Side chains at the interface of a nanobody and a BrnT family toxin

The starting design is a 122-residue nanobody that lies across the strands of a BrnT family toxin from Hyphomicrobiales.

Target: MRSPRFTWDPAKNRLNLAKHGIAFEDVVSMFDGPRAERQDDRFDYGEIRNVAIGLANGHETTVIYTVNDDGQIRIISAWRSIEG

Starting nanobody: QVQLQESGGGLVQAGGSLRLSCAASGTIDSLNVMGWYRQAPGKERELVAGIFSSGIAYYADSVKGRFTISRDNAKNTVYLQMNSLKPEDTAVYYCAVHTIVFTGPPSGYIYWGQGTQVTVSS

Computed backbone of the complex, before any changes:
């Protein structure tokens, strides 16, 4: 796979799968398709954080990610949207 | 908080057309996805179509070529034009808005309308 484009913390990936049923491996395809996204600049997170809504395996999925200095996408968390 | 109001459902003969509308009120982030889902009795709610705030649309395979989703961003309103209707399209159709809430760490939320009945008779 073309994983130099993507990275993540393996422990967070395991927790995300256990809690939300979504492995970060399954989220990467969302970045090749259409999505709604914007940068969250309301707080100083110590890094730039982006929030996106897109399709992962046909399901509307919310992802939090950052982009490293070398352009690599680091996935932080992903889940189906919370009922409002 | 987001409130959704569907309209345009009804009874139509097979081969006919209906146009659904859904107006959203309340505060919605400019980055959002509006869409339509449907649920027939005894079945799970399923995606019909969605449209990003950019205008890019996507469809379930079962409705491609027959249904067209569109939106008016100024009115926060999404439309579903349903042509060549089949009895299998009979269901309650729900409007949905998938948006981001920034009251703390950003979170994705989905809001649902109350539903509008579409019945396609043979």
């Amino acid at each position: 796979m073309r994983s130099p484009r993507f990275t993540w913390d393996p422990a967070k990936n395991r927790l995300n799968l256990a809690k939300h049923g979504i492995a970060f491996e399954d989220v990467v395809s969302m970045f090749d398709g259409p999505r709604a996204e914007r940068q969250d600049d309301r707080f100083d997170y110590g890094e730039i954080r982006n929030v996106a809504i897109g399709l992962a395996n046909g399901h509307e999925t919310t992802v939090i990610y950052t982009v490293n200095d070398d352009g690599q996408i680091r996935i932080i968390s992903a889940w189906r949207s919370i009922e409002g | 908080q987001v409130q959704l109001q569907e309209s345009g459902g009804g009874l139509v003969q097979a081969g006919g057309s209906l146009r659904l509308s859904c107006a959203a009120s309340g505060t919605i982030d400019s980055l959002n996805v509006m869409g339509w889902y449907r649920q027939a009795p005894g079945k799970e709610r399923e995606l019909v179509a969605g449209i990003f705030s950019s205008g890019i649309a996507y469809y379930a395979d079962s409705v491609k070529g027959r249904f067209t989703i569109s939106r008016d961003n100024a009115k926060n309103t999404v439309y579903l034009q349903m042509n060549s209707l089949k009895p299998e399209d009979t269901a309650v159709y729900y409007c949905a808005v998938h948006t981001i809430v920034f009251t703390g760490p950003p979170s994705g939320y989905i809001y649902w309308g109350q539903g509008t009945q579409v019945t396609v008779s043979s």

Numbering is sequential along each chain, without an antibody scheme. Binder CDR1 and CDR2 cover target P34 to R38 and I53 to L55, while CDR3 reaches target R42 and pairs its backbone with I82 and G84. All structures and outcomes here come from computation, not experiment. Each trial mutates the binder and is compared with the best design so far, called the parent sequence.

1. Binder I100 packs on target V51 and I53, and F102 on R38 and R42. Is the I100S/F102Y variant worth synthesizing? No, it is predicted to bind worse. No reliable pose emerges, though shrinking I100 to a polar serine may leave a hydrophobic patch uncovered.

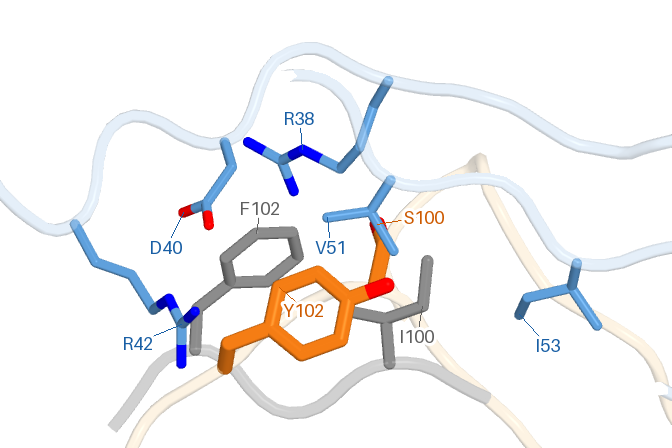
I100S and F102Y near target R38, R42, V51 and I53, with old side chains gray, new ones orange and target residues blue. Here and below, any dashes link polar atoms that lie close in one sampled model; the text counts only contacts that most of the models share.

2. Binder G104 and G108 make backbone hydrogen bonds to target R42 and I82, respectively. Does the G104D/G108A variant bind less well? No, it is predicted to bind far better, and becomes the parent sequence. D104 packs on target F43, and binder T103 now bonds to R42. A108 keeps its bond and adds packing on target W79 and S81. Replacing flexible glycines may also steady the loop, but neither mutation is tested alone.

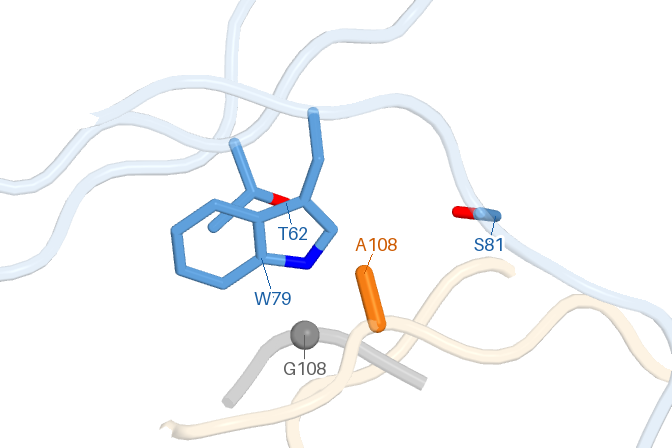
G108A near target T62, W79 and S81.

3. Binder H98 packs on target I53 and E60 and hydrogen-bonds to S81, while P105 grazes R42. Does H98L with P105S reduce binding? No, predicted binding holds, and the parent sequence stays. L98 packs on all three of histidine's partners, perhaps offsetting the lost bond. S105 makes no lasting contact.

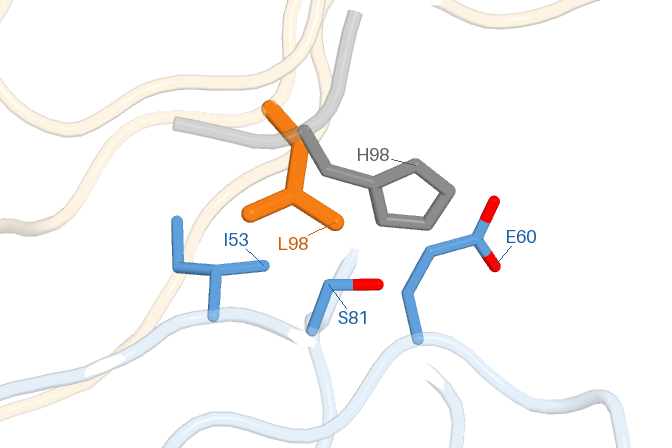
H98L near target I53, E60 and S81.

4. Binder I110 packs on target S81 and E83 and pairs with the backbone of I82 and G84. What is the impact of I110T together with P105S, at the edge of target R42? Most likely negligible in the model, so neither is kept. T110 loses the packing but retains the backbone bonds, which may matter more.

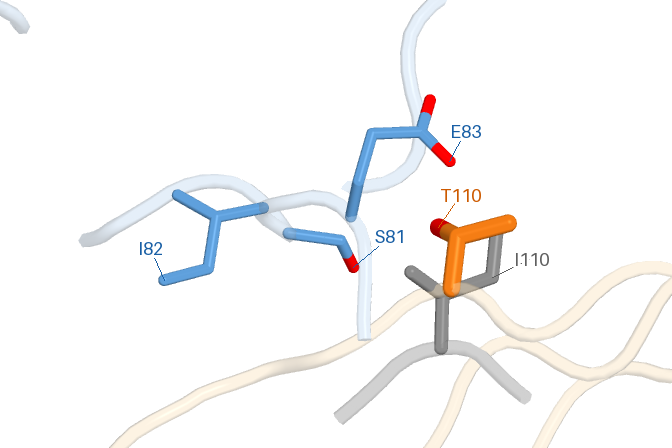
I110T near target S81, I82 and E83.

5. Binder S107 only brushes target W79. Is S107T a gain or a loss? A predicted gain, and it joins the parent sequence. T107 packs on target I82, and binder F102 regains a backbone bond to R42. The added methyl group probably suits the hydrophobic isoleucine.

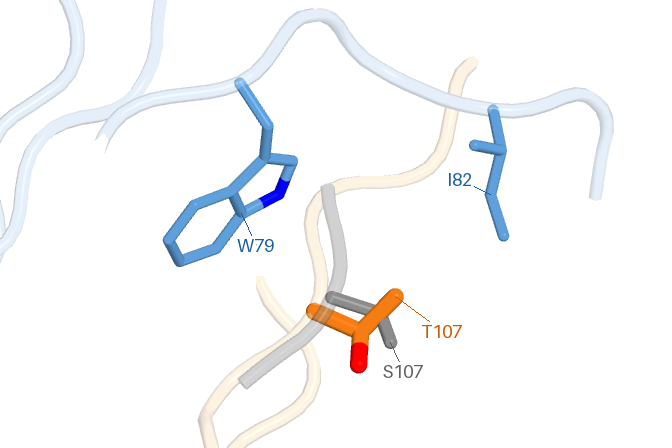
S107T near target W79 and I82.

6. Binder H98 contacts target E60 and S81, and T107 rests on I82. Is H98Y/T107L worth making? No, predicted binding is worse. Y98 adds hydrogen bonds to target T62, but L107 only skims W79 and I82. Leucine may fit less neatly than threonine, or tyrosine may be too bulky.

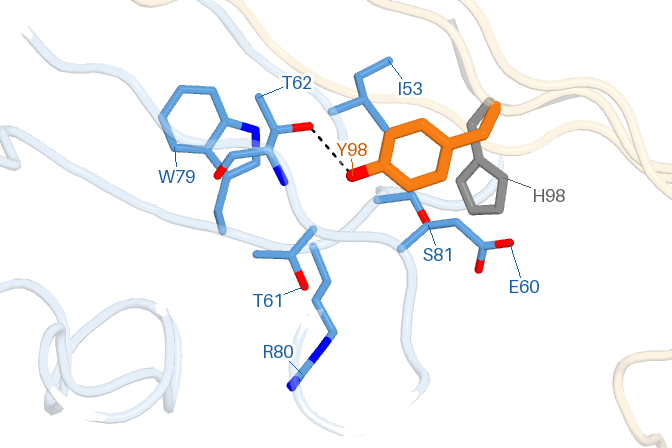
H98Y near target I53, E60, T62 and S81.

7. Binder F52 in CDR2 covers target P34 to A36 and G54, and Y109 packs on I82 and G84. Does F52M/Y109H bind less well? Yes, far less well in the prediction. M52 loses G54, H109 makes only glancing contacts, and binder T107 leaves I82. Both sites may need their broad aromatic rings.

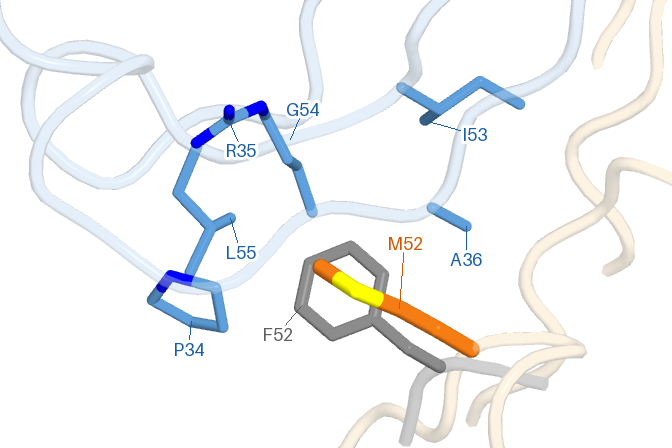
F52M near target P34, R35, A36 and G54.

8. Does F52P with Y109H, replacing the same rings on target P34 to A36 and I82, reduce binding? Yes, the predicted drop is large. P52 misses target G54, H109 keeps only I82, and binder T107 again loses its packing. Proline may distort CDR2, but the shared Y109H could explain both results.

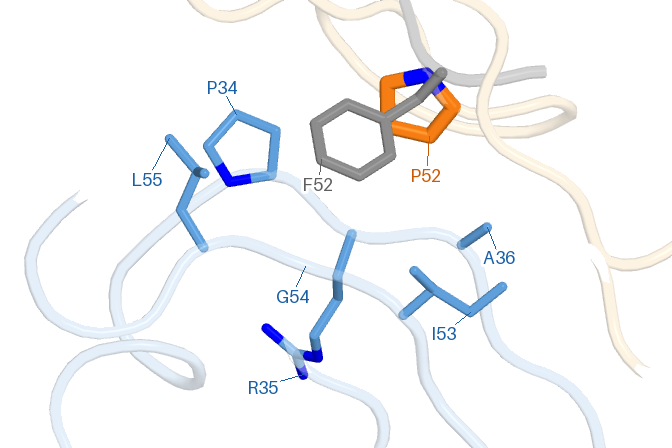
F52P near target P34, R35, A36 and G54.

9. Binder P106 packs on target I64, and Y111 on G84. How do P106Y and Y111Q affect binding? The computed impact is strongly negative. Y106 bonds to target D40 and packs on R42, I64 and W79, but binder F102 loses its D40 contact and R42 bond. The tyrosine may crowd its neighbor, and Q111 scarcely reaches G84.

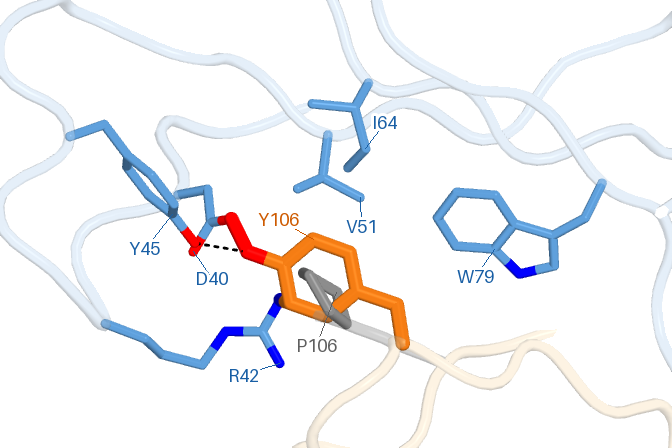
P106Y near target D40, R42, I64 and W79.

10. Binder H98 bonds to target S81, and I110 packs on S81 and E83. Is H98F/I110T a gain or a loss? A predicted loss. F98 packs on target I53, E60 and S81 without that bond, while T110 gains one to S81. Since I110T was tolerated in trial 4, suspicion falls on the larger ring at 98.

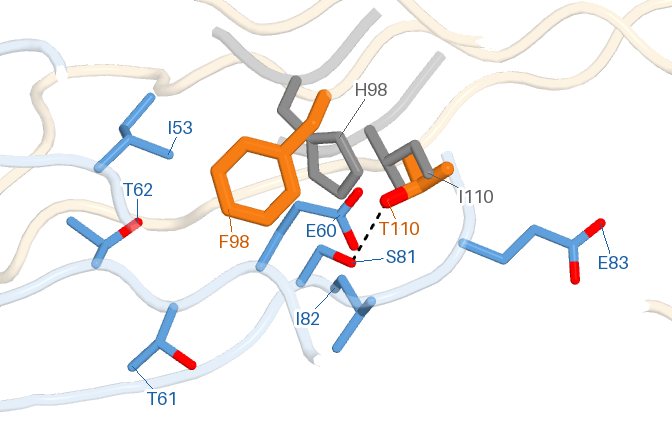
H98F and I110T near target I53, E60, S81 and E83.

11. Binder D29 in CDR1 forms a salt bridge with target R38, and P106 touches I64. Is D29F/P106V worth synthesizing? Yes, it is predicted to bind far better, and becomes the parent sequence. F29 has no steady contact, whereas V106 packs on target V51, I64 and W79. A compact branched side chain plausibly fills this hydrophobic patch, though valine's share of the gain is not isolated.

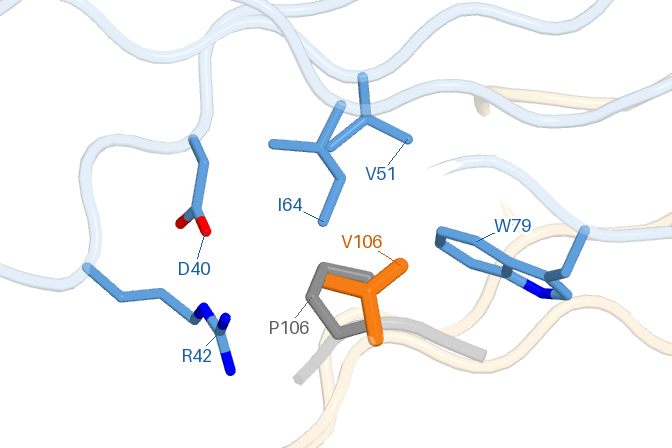
P106V near target V51, I64 and W79.

12. Binder L31 packs on target A36, E37, V51 and I53, while D104 now just grazes R42. Does L31Y/D104T bind less well? Yes, the model has it far weaker. Y31 touches only A36 and R38, suggesting that the ring cannot reach leucine's hydrophobic seat. T104 stays peripheral but gives up a negative charge near R42.

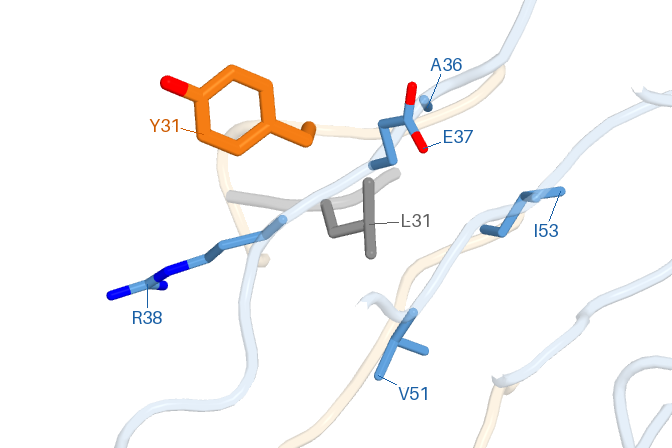
L31Y near target A36, R38, V51 and I53.

13. Binder Y109 and I110 lie along target S81 to G84. Does Y109R with I110T reduce binding? Yes, sharply in the prediction, and the pose is uncertain. Given trial 4, the likelier cause is a charged arginine replacing the ring on target I82.

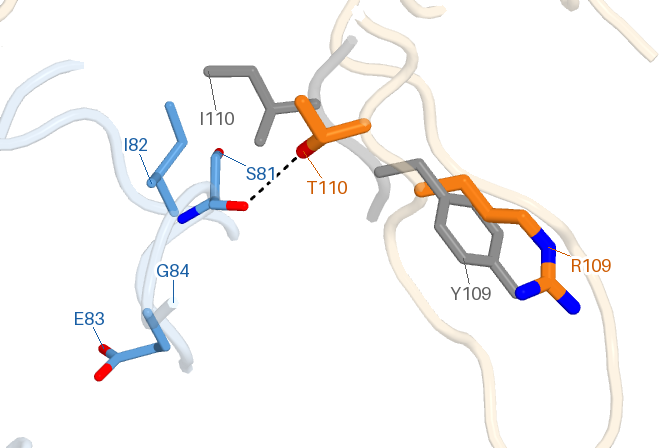
Y109R and I110T near target S81 to G84.

14. Binder S30 hydrogen-bonds to target R38, and T107 packs on I82. What is the impact of S30F and T107P? Strongly negative, by prediction. F30 packs on R38 without the bond, and P107 loses I82 and barely meets W79. Proline may reshape the loop, since binder V106 also loses target V51.

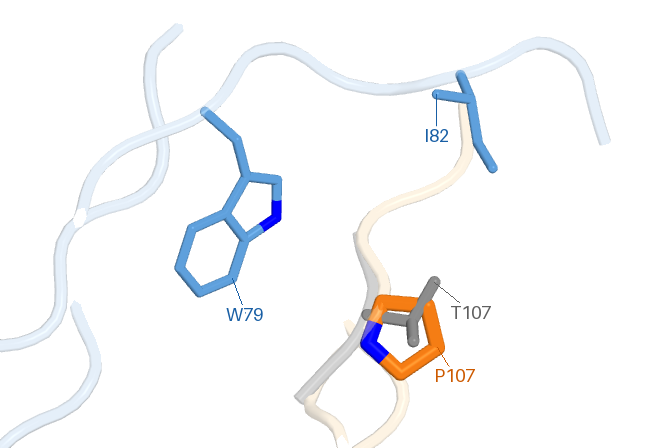
T107P near target W79 and I82.

15. Binder S30 bonds to target R38, and F102 packs on R38, D40, R42 and V51. Is S30L/F102Y a gain or a loss? A large predicted loss. L30 touches R38 but cannot replace serine's bond, and Y102 loses R38 and D40. The added hydroxyl may displace the ring.

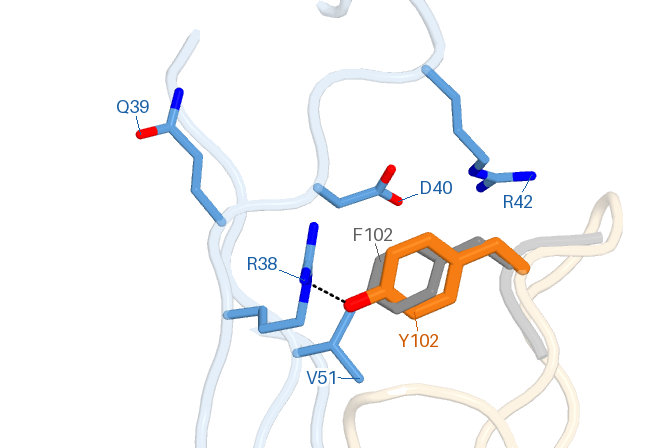
F102Y near target R38, D40, R42 and V51.

16. Binder Y58 packs on target P34, L55 and E60 and hydrogen-bonds to E60, while F102 lies between R38 and R42. Is Y58M/F102Y worth making? No, predicted binding is far worse, with no dependable pose. Methionine lacks tyrosine's hydroxyl for E60, and F102Y is again a suspect.

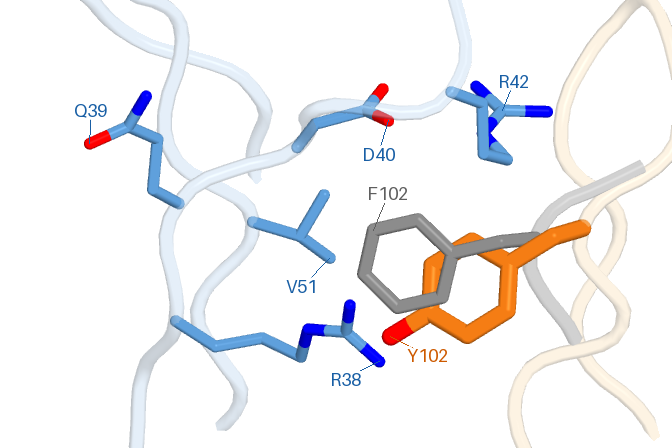
F102Y near target R38, D40, R42 and V51.

17. Binder F52 now covers target P34 to A36 and I53, and Y109 covers I82 and G84. Does F52R/Y109H bind less well? Yes, it is expected to be far weaker. The pose is unresolved, but arginine would bring charge onto a largely nonpolar patch beside target R35.

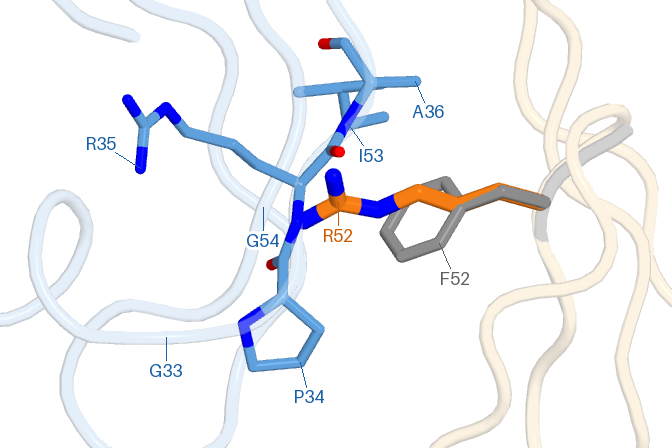
F52R, laid onto the parent sequence's pose, near target P34, R35, A36 and I53.

18. Binder F52 and V106 pack on hydrophobic surfaces that include target I53 and I64, respectively. Does F52R with V106D reduce binding? Yes, the computed loss is large. No trustworthy pose is found, though burying either charge would probably be costly.

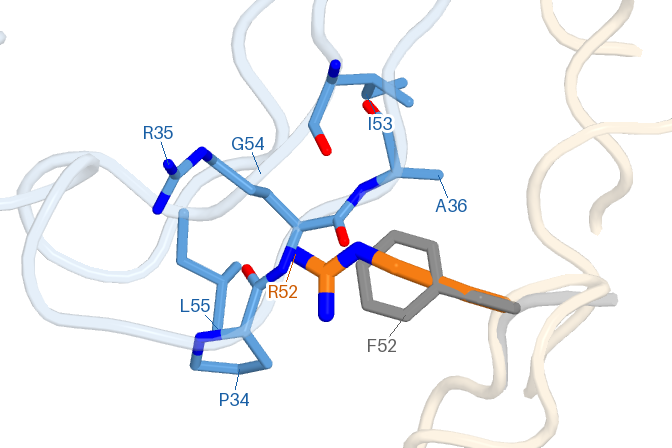
F52R, laid onto the parent sequence's pose, near target P34, A36, I53 and L55.

19. Binder H98 touches target I53, E60 and S81, and D104 brushes R42. What is the impact of H98Y and D104Y? The prediction is strongly negative. Y98 again bonds to target T62, and Y104 packs on F43. These added contacts do not explain the loss, although bulk at 98 or the missing charge at 104 might.

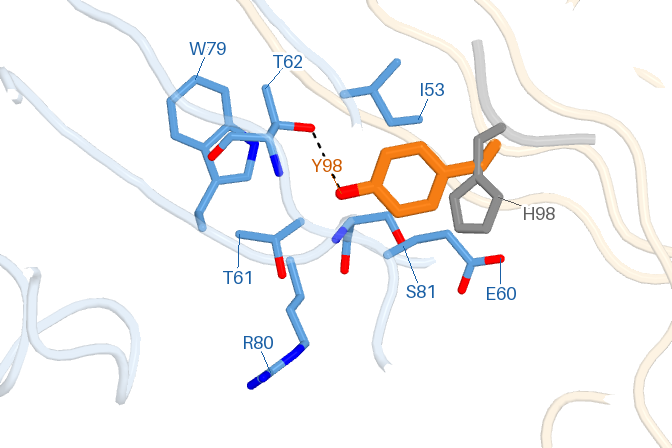
H98Y near target I53, E60, T62 and S81.

The best design is the one from trial 11, carrying D29F, G104D, P106V, S107T and G108A. It has a confidently modelled interface and is predicted to bind far better than the start.

Final nanobody: QVQLQESGGGLVQAGGSLRLSCAASGTIFSLNVMGWYRQAPGKERELVAGIFSSGIAYYADSVKGRFTISRDNAKNTVYLQMNSLKPEDTAVYYCAVHTIVFTDPVTAYIYWGQGTQVTVSS

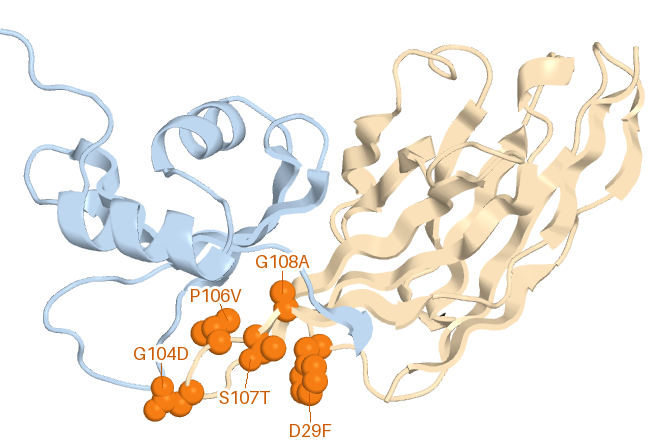
The final complex, with the target pale blue, the binder pale orange and side chains that differ from the start as orange spheres.

For this target, the predictions favor compact side chains in CDR3: valine at 106 against target V51, I64 and W79, threonine at 107 against I82, and alanine at 108 against W79 and S81. They favor keeping binder L31 and I100 on target I53, the rings of F52, F102 and Y109, and the backbone pairing of 108 and 110 with target I82 and G84. The best design's polar contacts include binder S30 to target R38, Y37 and Y58 to E60, and H98 to S81, with D104 near R42. Serine at 105, threonine at 110 and leucine at 98 appear tolerated, and the salt bridge at 29 seems dispensable.

The predictions disfavor charges at 52, 106 and 109, tyrosine at 31, 102 or 106, larger rings at 98, hydrophobic replacements at 30, and leucine or proline at 107. Only S107T was tested alone, so the other preferences are inferred from paired mutations.